# Substitutions in a minibinder against a DUF4364 family protein

The starting design was a helical minibinder of 85 residues, modelled against a DUF4364 family protein from the Terrabacteria group.

Target sequence: MEQEEIVLCGSSAYTKKFYLNPLFNGLPEGIKEDLNILCVLYTEDIGGTLQLIFDKKGTLNFRTECEDGDFFYDEIGSVLKIKQMQREKTELFESLEMYYRVFFLGEEFTEDKED

Starting binder: SPHLTKAERRERRRLRLLHIYTIRLAAEEGEADEAALARLAELEAEDAESEVEFTEEELEEIKEAAERIMRLFLRIYARRRARLQ

Binder helix 3 ran along the target's helices, setting F73 among target residues L27, P28, I31, S95, L96 and Y99, with nearby arginines meeting acidic side chains. Helix 1 lay over target F103, and the loop after it met target P28, E29 and G30. All structures were computed rather than measured, so every effect on binding is a prediction too.

## Round 1: A35T

Binder A35, in helix 2, rested against target N25. With A35T, predicted affinity held steady. Threonine kept that contact and added a hydrogen bond to target K32, perhaps worth little in competition with water. The start remained the working design.

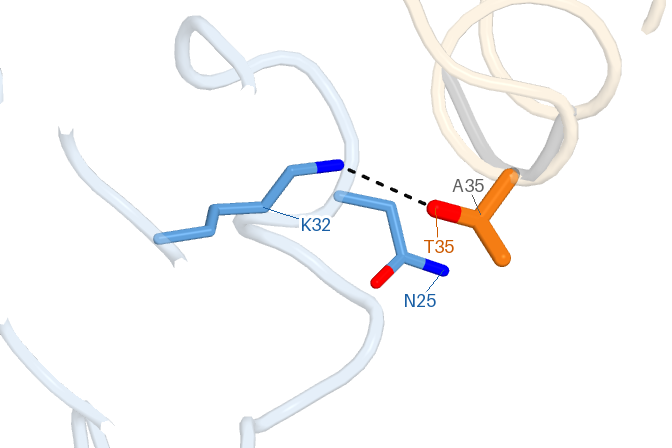
A35T beside target N25 and K32, with the old side chain gray, the new one orange and target residues blue. Throughout, dashed lines are the polar contacts of just the one model drawn; the description keeps to bonds found in a majority of the models.

## Round 2: R80K

Binder R80, in helix 3, formed a salt bridge with target D34. Modelled binding by the R80K variant resembled that of the working design. Lysine, also long and positive, preserved the bridge, which may explain the tie, though it approached the like charge of target K89. Arginine stayed.

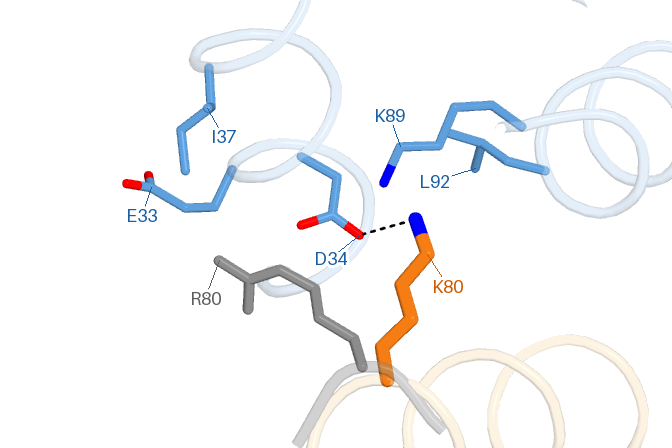
R80K with target E33, D34, I37, K89 and L92.

## Round 3: R75Y

R75, in binder helix 3, paired with target E91 and E111. The model suggested that R75Y left affinity about where it was. Tyrosine found no lasting partner, so these salt bridges seemed dispensable. The substitution was set aside.

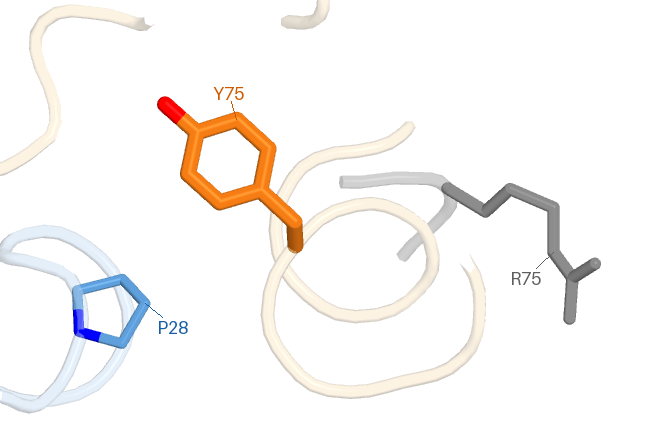
R75Y with target P28, the old binder superimposed on the new pose.

## Round 4: L74F

L74, in binder helix 3, had no consistent contact with the target. Given L74F, the binder was expected to bind better. Phenylalanine had none either, but binder I69 now touched target Y99, binder L72 reached target M98, and binder R80 bridged to target E33. The larger side chain may have acted indirectly, adjusting how the helix sat. L74F entered the working design.

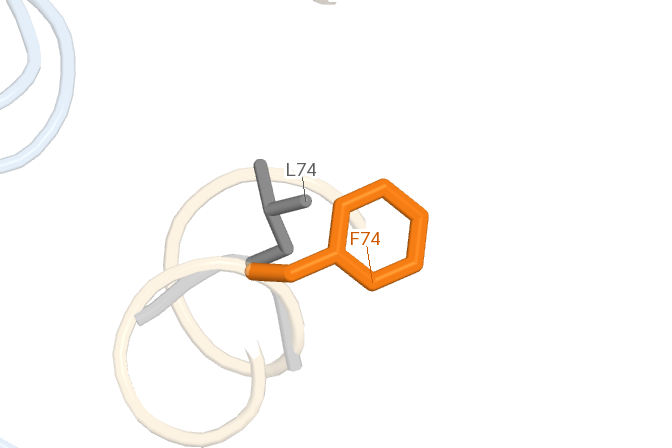
L74F, with no target residue near enough to draw.

## Round 5: R80N

Binder R80 now formed salt bridges with target E33 and D34. With R80N, the binder was predicted to hold the target less avidly. Asparagine made no stable contact, probably because it was too short to reach the acidic patch that arginine and lysine had engaged. R80 was retained.

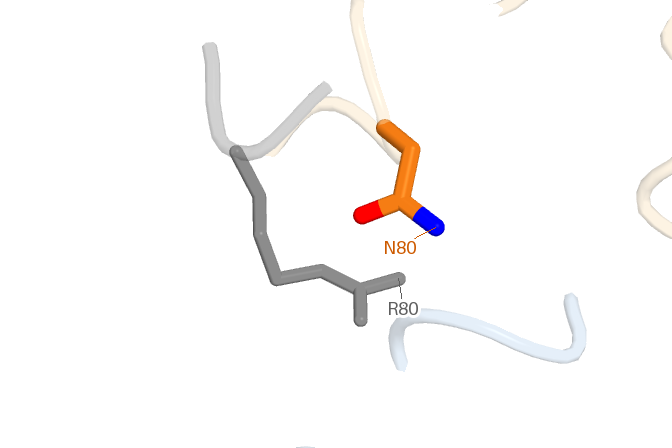
R80N, with the old binder superimposed on the new pose and no target residue near enough to draw.

## Round 6: Y77V

Y77, in binder helix 3, leaned on target P28 in the working design. On the change to valine, computed affinity rose. V77 touched target I31 instead, suggesting that a compact, nonpolar side chain fitted this hydrophobic spot better than a bulky phenol. Y77V was carried forward alongside L74F.

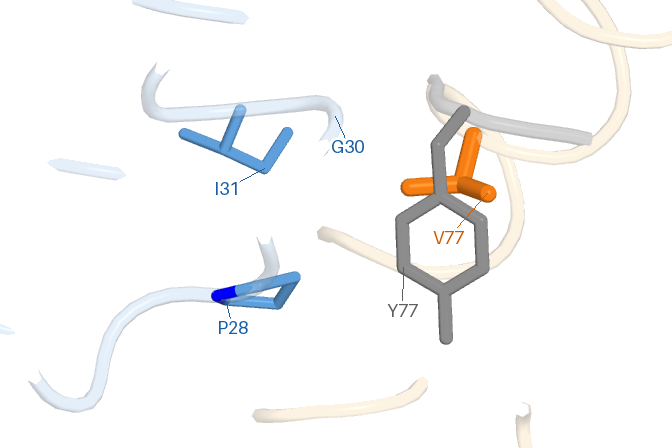
Y77V with target P28, G30 and I31.

## Round 7: H19R

H19, in binder helix 1, lay against target F103 and F104 and hydrogen-bonded to the F103 backbone. Predicted binding by the H19R variant was close to that of the working design. Arginine kept the interactions with F103, which perhaps mattered most, but lost F104, while binder L15 picked up target G106. Histidine stayed.

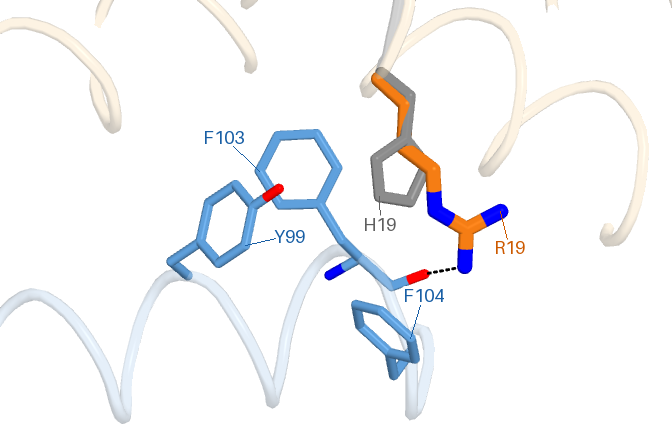
H19R with target Y99, F103 and F104.

## Round 8: T22G

T22, also in binder helix 1, sat against target F103. The model suggested that T22G left affinity higher than before. Glycine only grazed F103, and binder L15 lost contact with it. However, binder L18, M70 and F74 gained contacts with target V102, F103 and P28, respectively. Glycine usually costs helix stability, but removing the branched side chain may have let the surrounding surfaces settle together. T22G joined the working design.

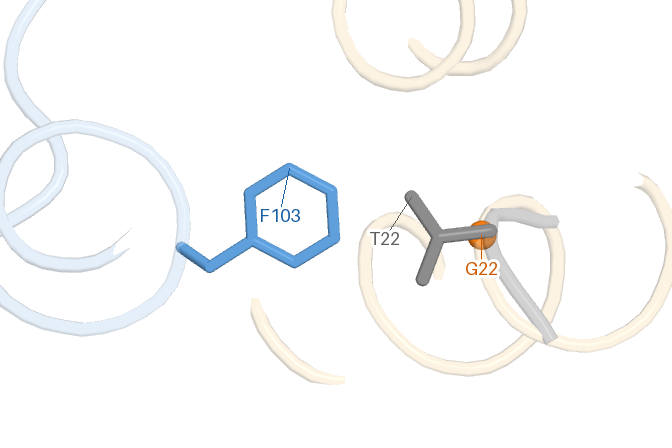
T22G beside target F103.

## Round 9: L72K

L72, in binder helix 3, touched target S95 and M98. Given L72K, the binder was expected to bind much as before. Lysine kept M98, plausibly through the nonpolar stretch of its side chain, but lost S95. The bridge from binder R75 to target E91 also lapsed. Leucine was kept.

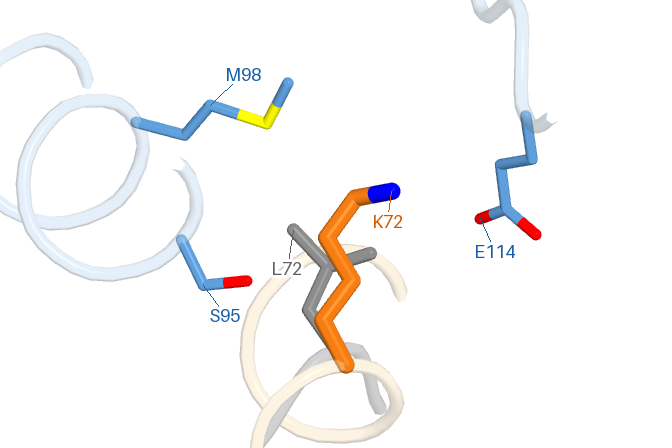
L72K with target S95, M98 and E114.

## Round 10: I23V

I23, in binder helix 1, met G26 in a target loop. With I23V, the modelled binder held on about as avidly. Valine still reached G26, so the extra carbon of isoleucine appeared unnecessary. Binder R75 again lost target E91. The working design was unchanged.

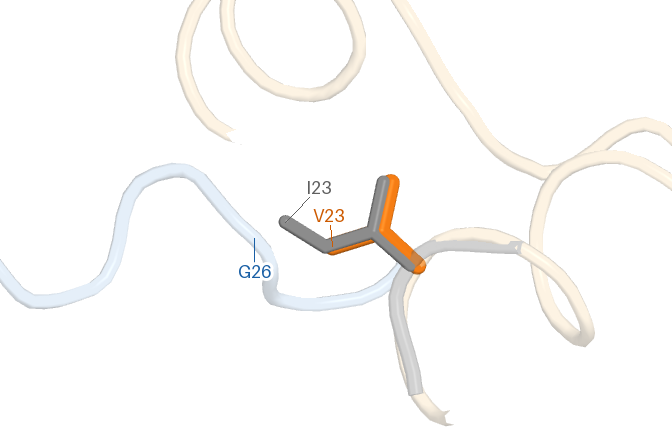
I23V beside target G26.

## Round 11: L72T

Binder L72, against target S95 and M98, was next replaced by threonine. Predicted affinity stayed level. T72 merely brushed S95, while binder R75 lost target E91 and binder I76 lost target L92. Together with the lysine result, this implied that position 72 contributed little. L72T was not adopted.

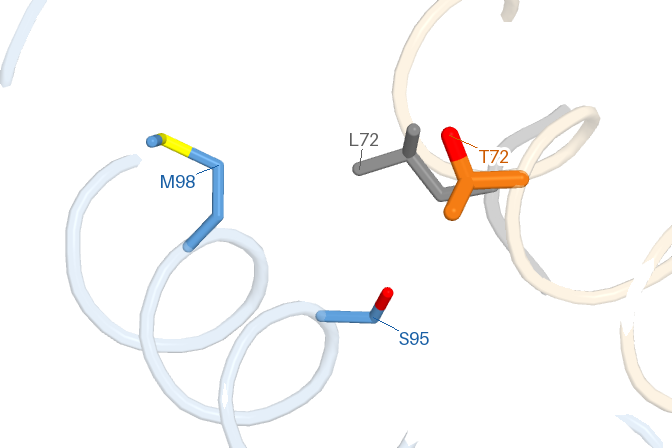
L72T with target S95 and M98.

## Round 12: R16M

R16, in binder helix 1, had no regular partner on the target. Computed binding by the R16M variant resembled that of the working design. Methionine had no partner either, as suited a position outside the interface. R16 stayed.

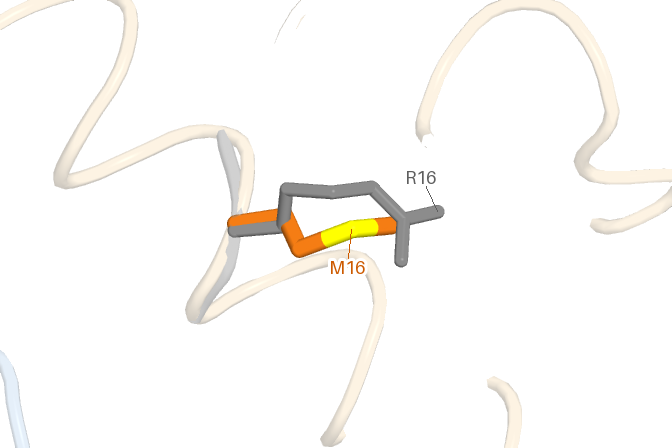
R16M, with no target residue close enough to show.

## Round 13: R80W

Binder R80 at this stage bridged to target D34 and hydrogen-bonded to the backbone of target G30. The model suggested that R80W left affinity essentially unchanged. Tryptophan lay across target E33, D34 and I37 and hydrogen-bonded to D34. Binder A66 gained target F103 and binder R81 paired with target E33, while binder R75 lost its bridge. Reaching D34 thus seemed more important at position 80 than carrying a charge. Arginine remained.

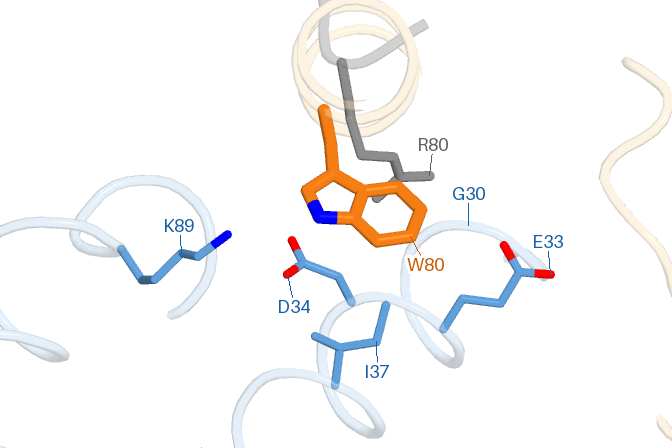
R80W with target G30, E33, D34, I37 and K89.

## Round 14: D33Q

D33, in the binder loop, paired with target K32 but sat near the like charge of target E29. Given D33Q, the binder was expected to bind no differently. Q33 made a backbone hydrogen bond to E29 and gave up the K32 bridge, and binder R75 lost target E91. Removing a repulsion and an attraction together may have cancelled out. Aspartate was retained.

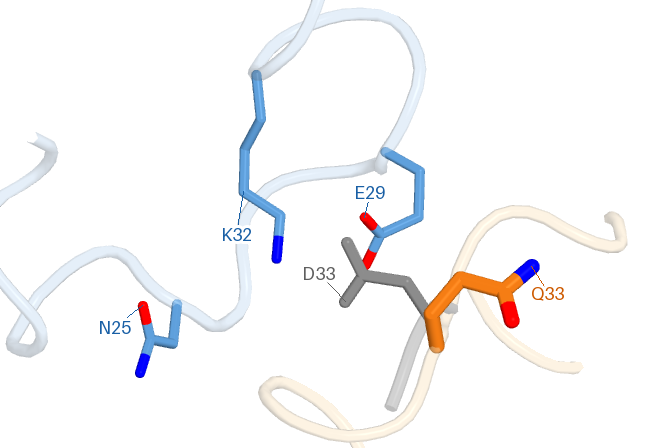
D33Q with target N25, E29 and K32.

## Round 15: E31Q

Binder E31, in the same loop, rested on target P28 and hydrogen-bonded to the backbone of target E29 and G30. With E31Q, the binder was predicted to bind about as tightly as before. Glutamine reproduced these contacts, which apparently needed no negative charge. E31 stayed.

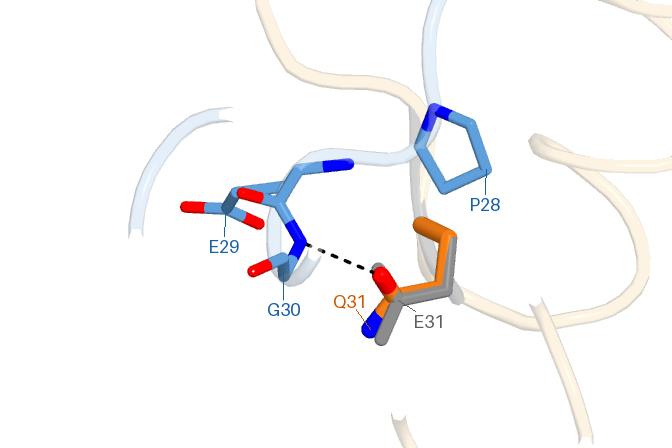
E31Q with target P28, E29 and G30.

## Round 16: M70A

M70, in binder helix 3, spanned target P28 and F103. When it was shortened to alanine, computed affinity held steady. A70 reached neither, and close contacts from binder F74 to target P28 and from binder R80 to target D34 also disappeared. The contacts did not explain why these losses were tolerated. Methionine was kept.

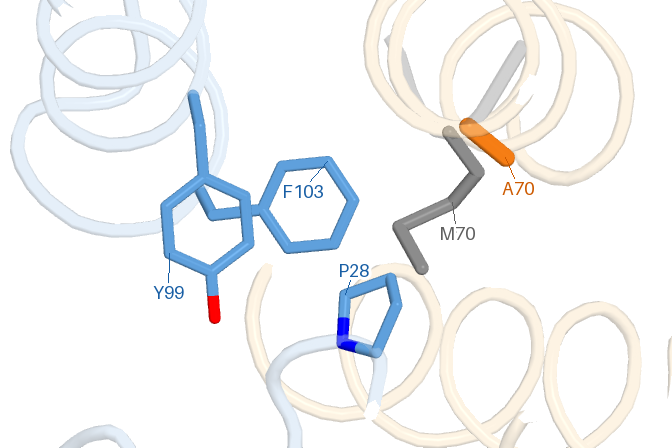
M70A with target P28, Y99 and F103.

## Round 17: R14T

R14, in binder helix 1, hydrogen-bonded to the backbone of target G106. Predicted binding by the R14T variant was similar to that of the working design. Threonine made no lasting contact, binder L15 regained target F103, and binder R75 lost target E91. The bond to G106 was probably a minor contributor. R14T was not carried forward.

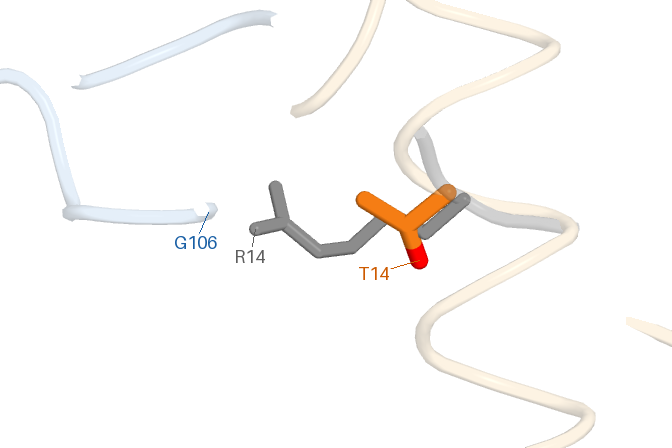
R14T beside target G106.

## The final design and what the target favored

The best design of the series carried T22G, L74F and Y77V, and was predicted to bind far better than the start, with a confidently modelled interface.

Final binder: SPHLTKAERRERRRLRLLHIYGIRLAAEEGEADEAALARLAELEAEDAESEVEFTEEELEEIKEAAERIMRLFFRIVARRRARLQ

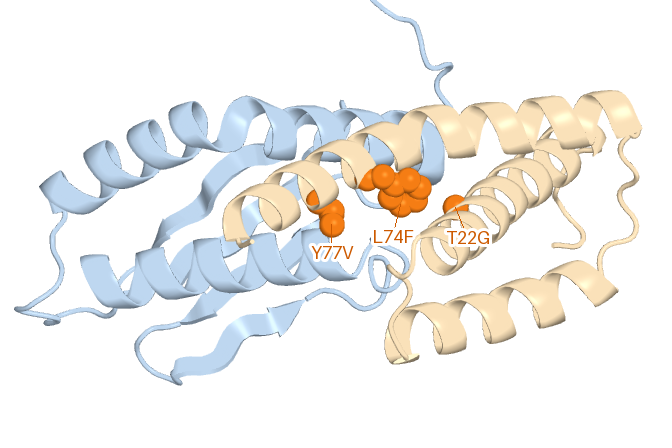
The final complex, with the target pale blue, the binder pale orange and side chains that differ from the start as orange spheres.

The predictions favored a hydrophobic face on binder helix 3. Binder I69, F73 and I76 covered the target surface around P28, I31, L92, Y99 and F103, although these binder positions were never varied. Beside them, phenylalanine was preferred to leucine at 74, and compact valine to tyrosine at 77. In helix 1, binder L18 and H19 met target F103, with arginine an acceptable alternative at 19 and glycine preferred to threonine at 22.

Around this core, the models favored a side chain at binder position 80 long enough to engage target D34, whether arginine, lysine or tryptophan. At binder position 31, either glutamate or glutamine could bond to the target backbone. The choices to avoid were a short residue such as asparagine at 80 and, by inference, excess bulk at 22 and 77. Adding or removing polar contacts at binder positions 14, 33, 35 and 75 made little predicted difference.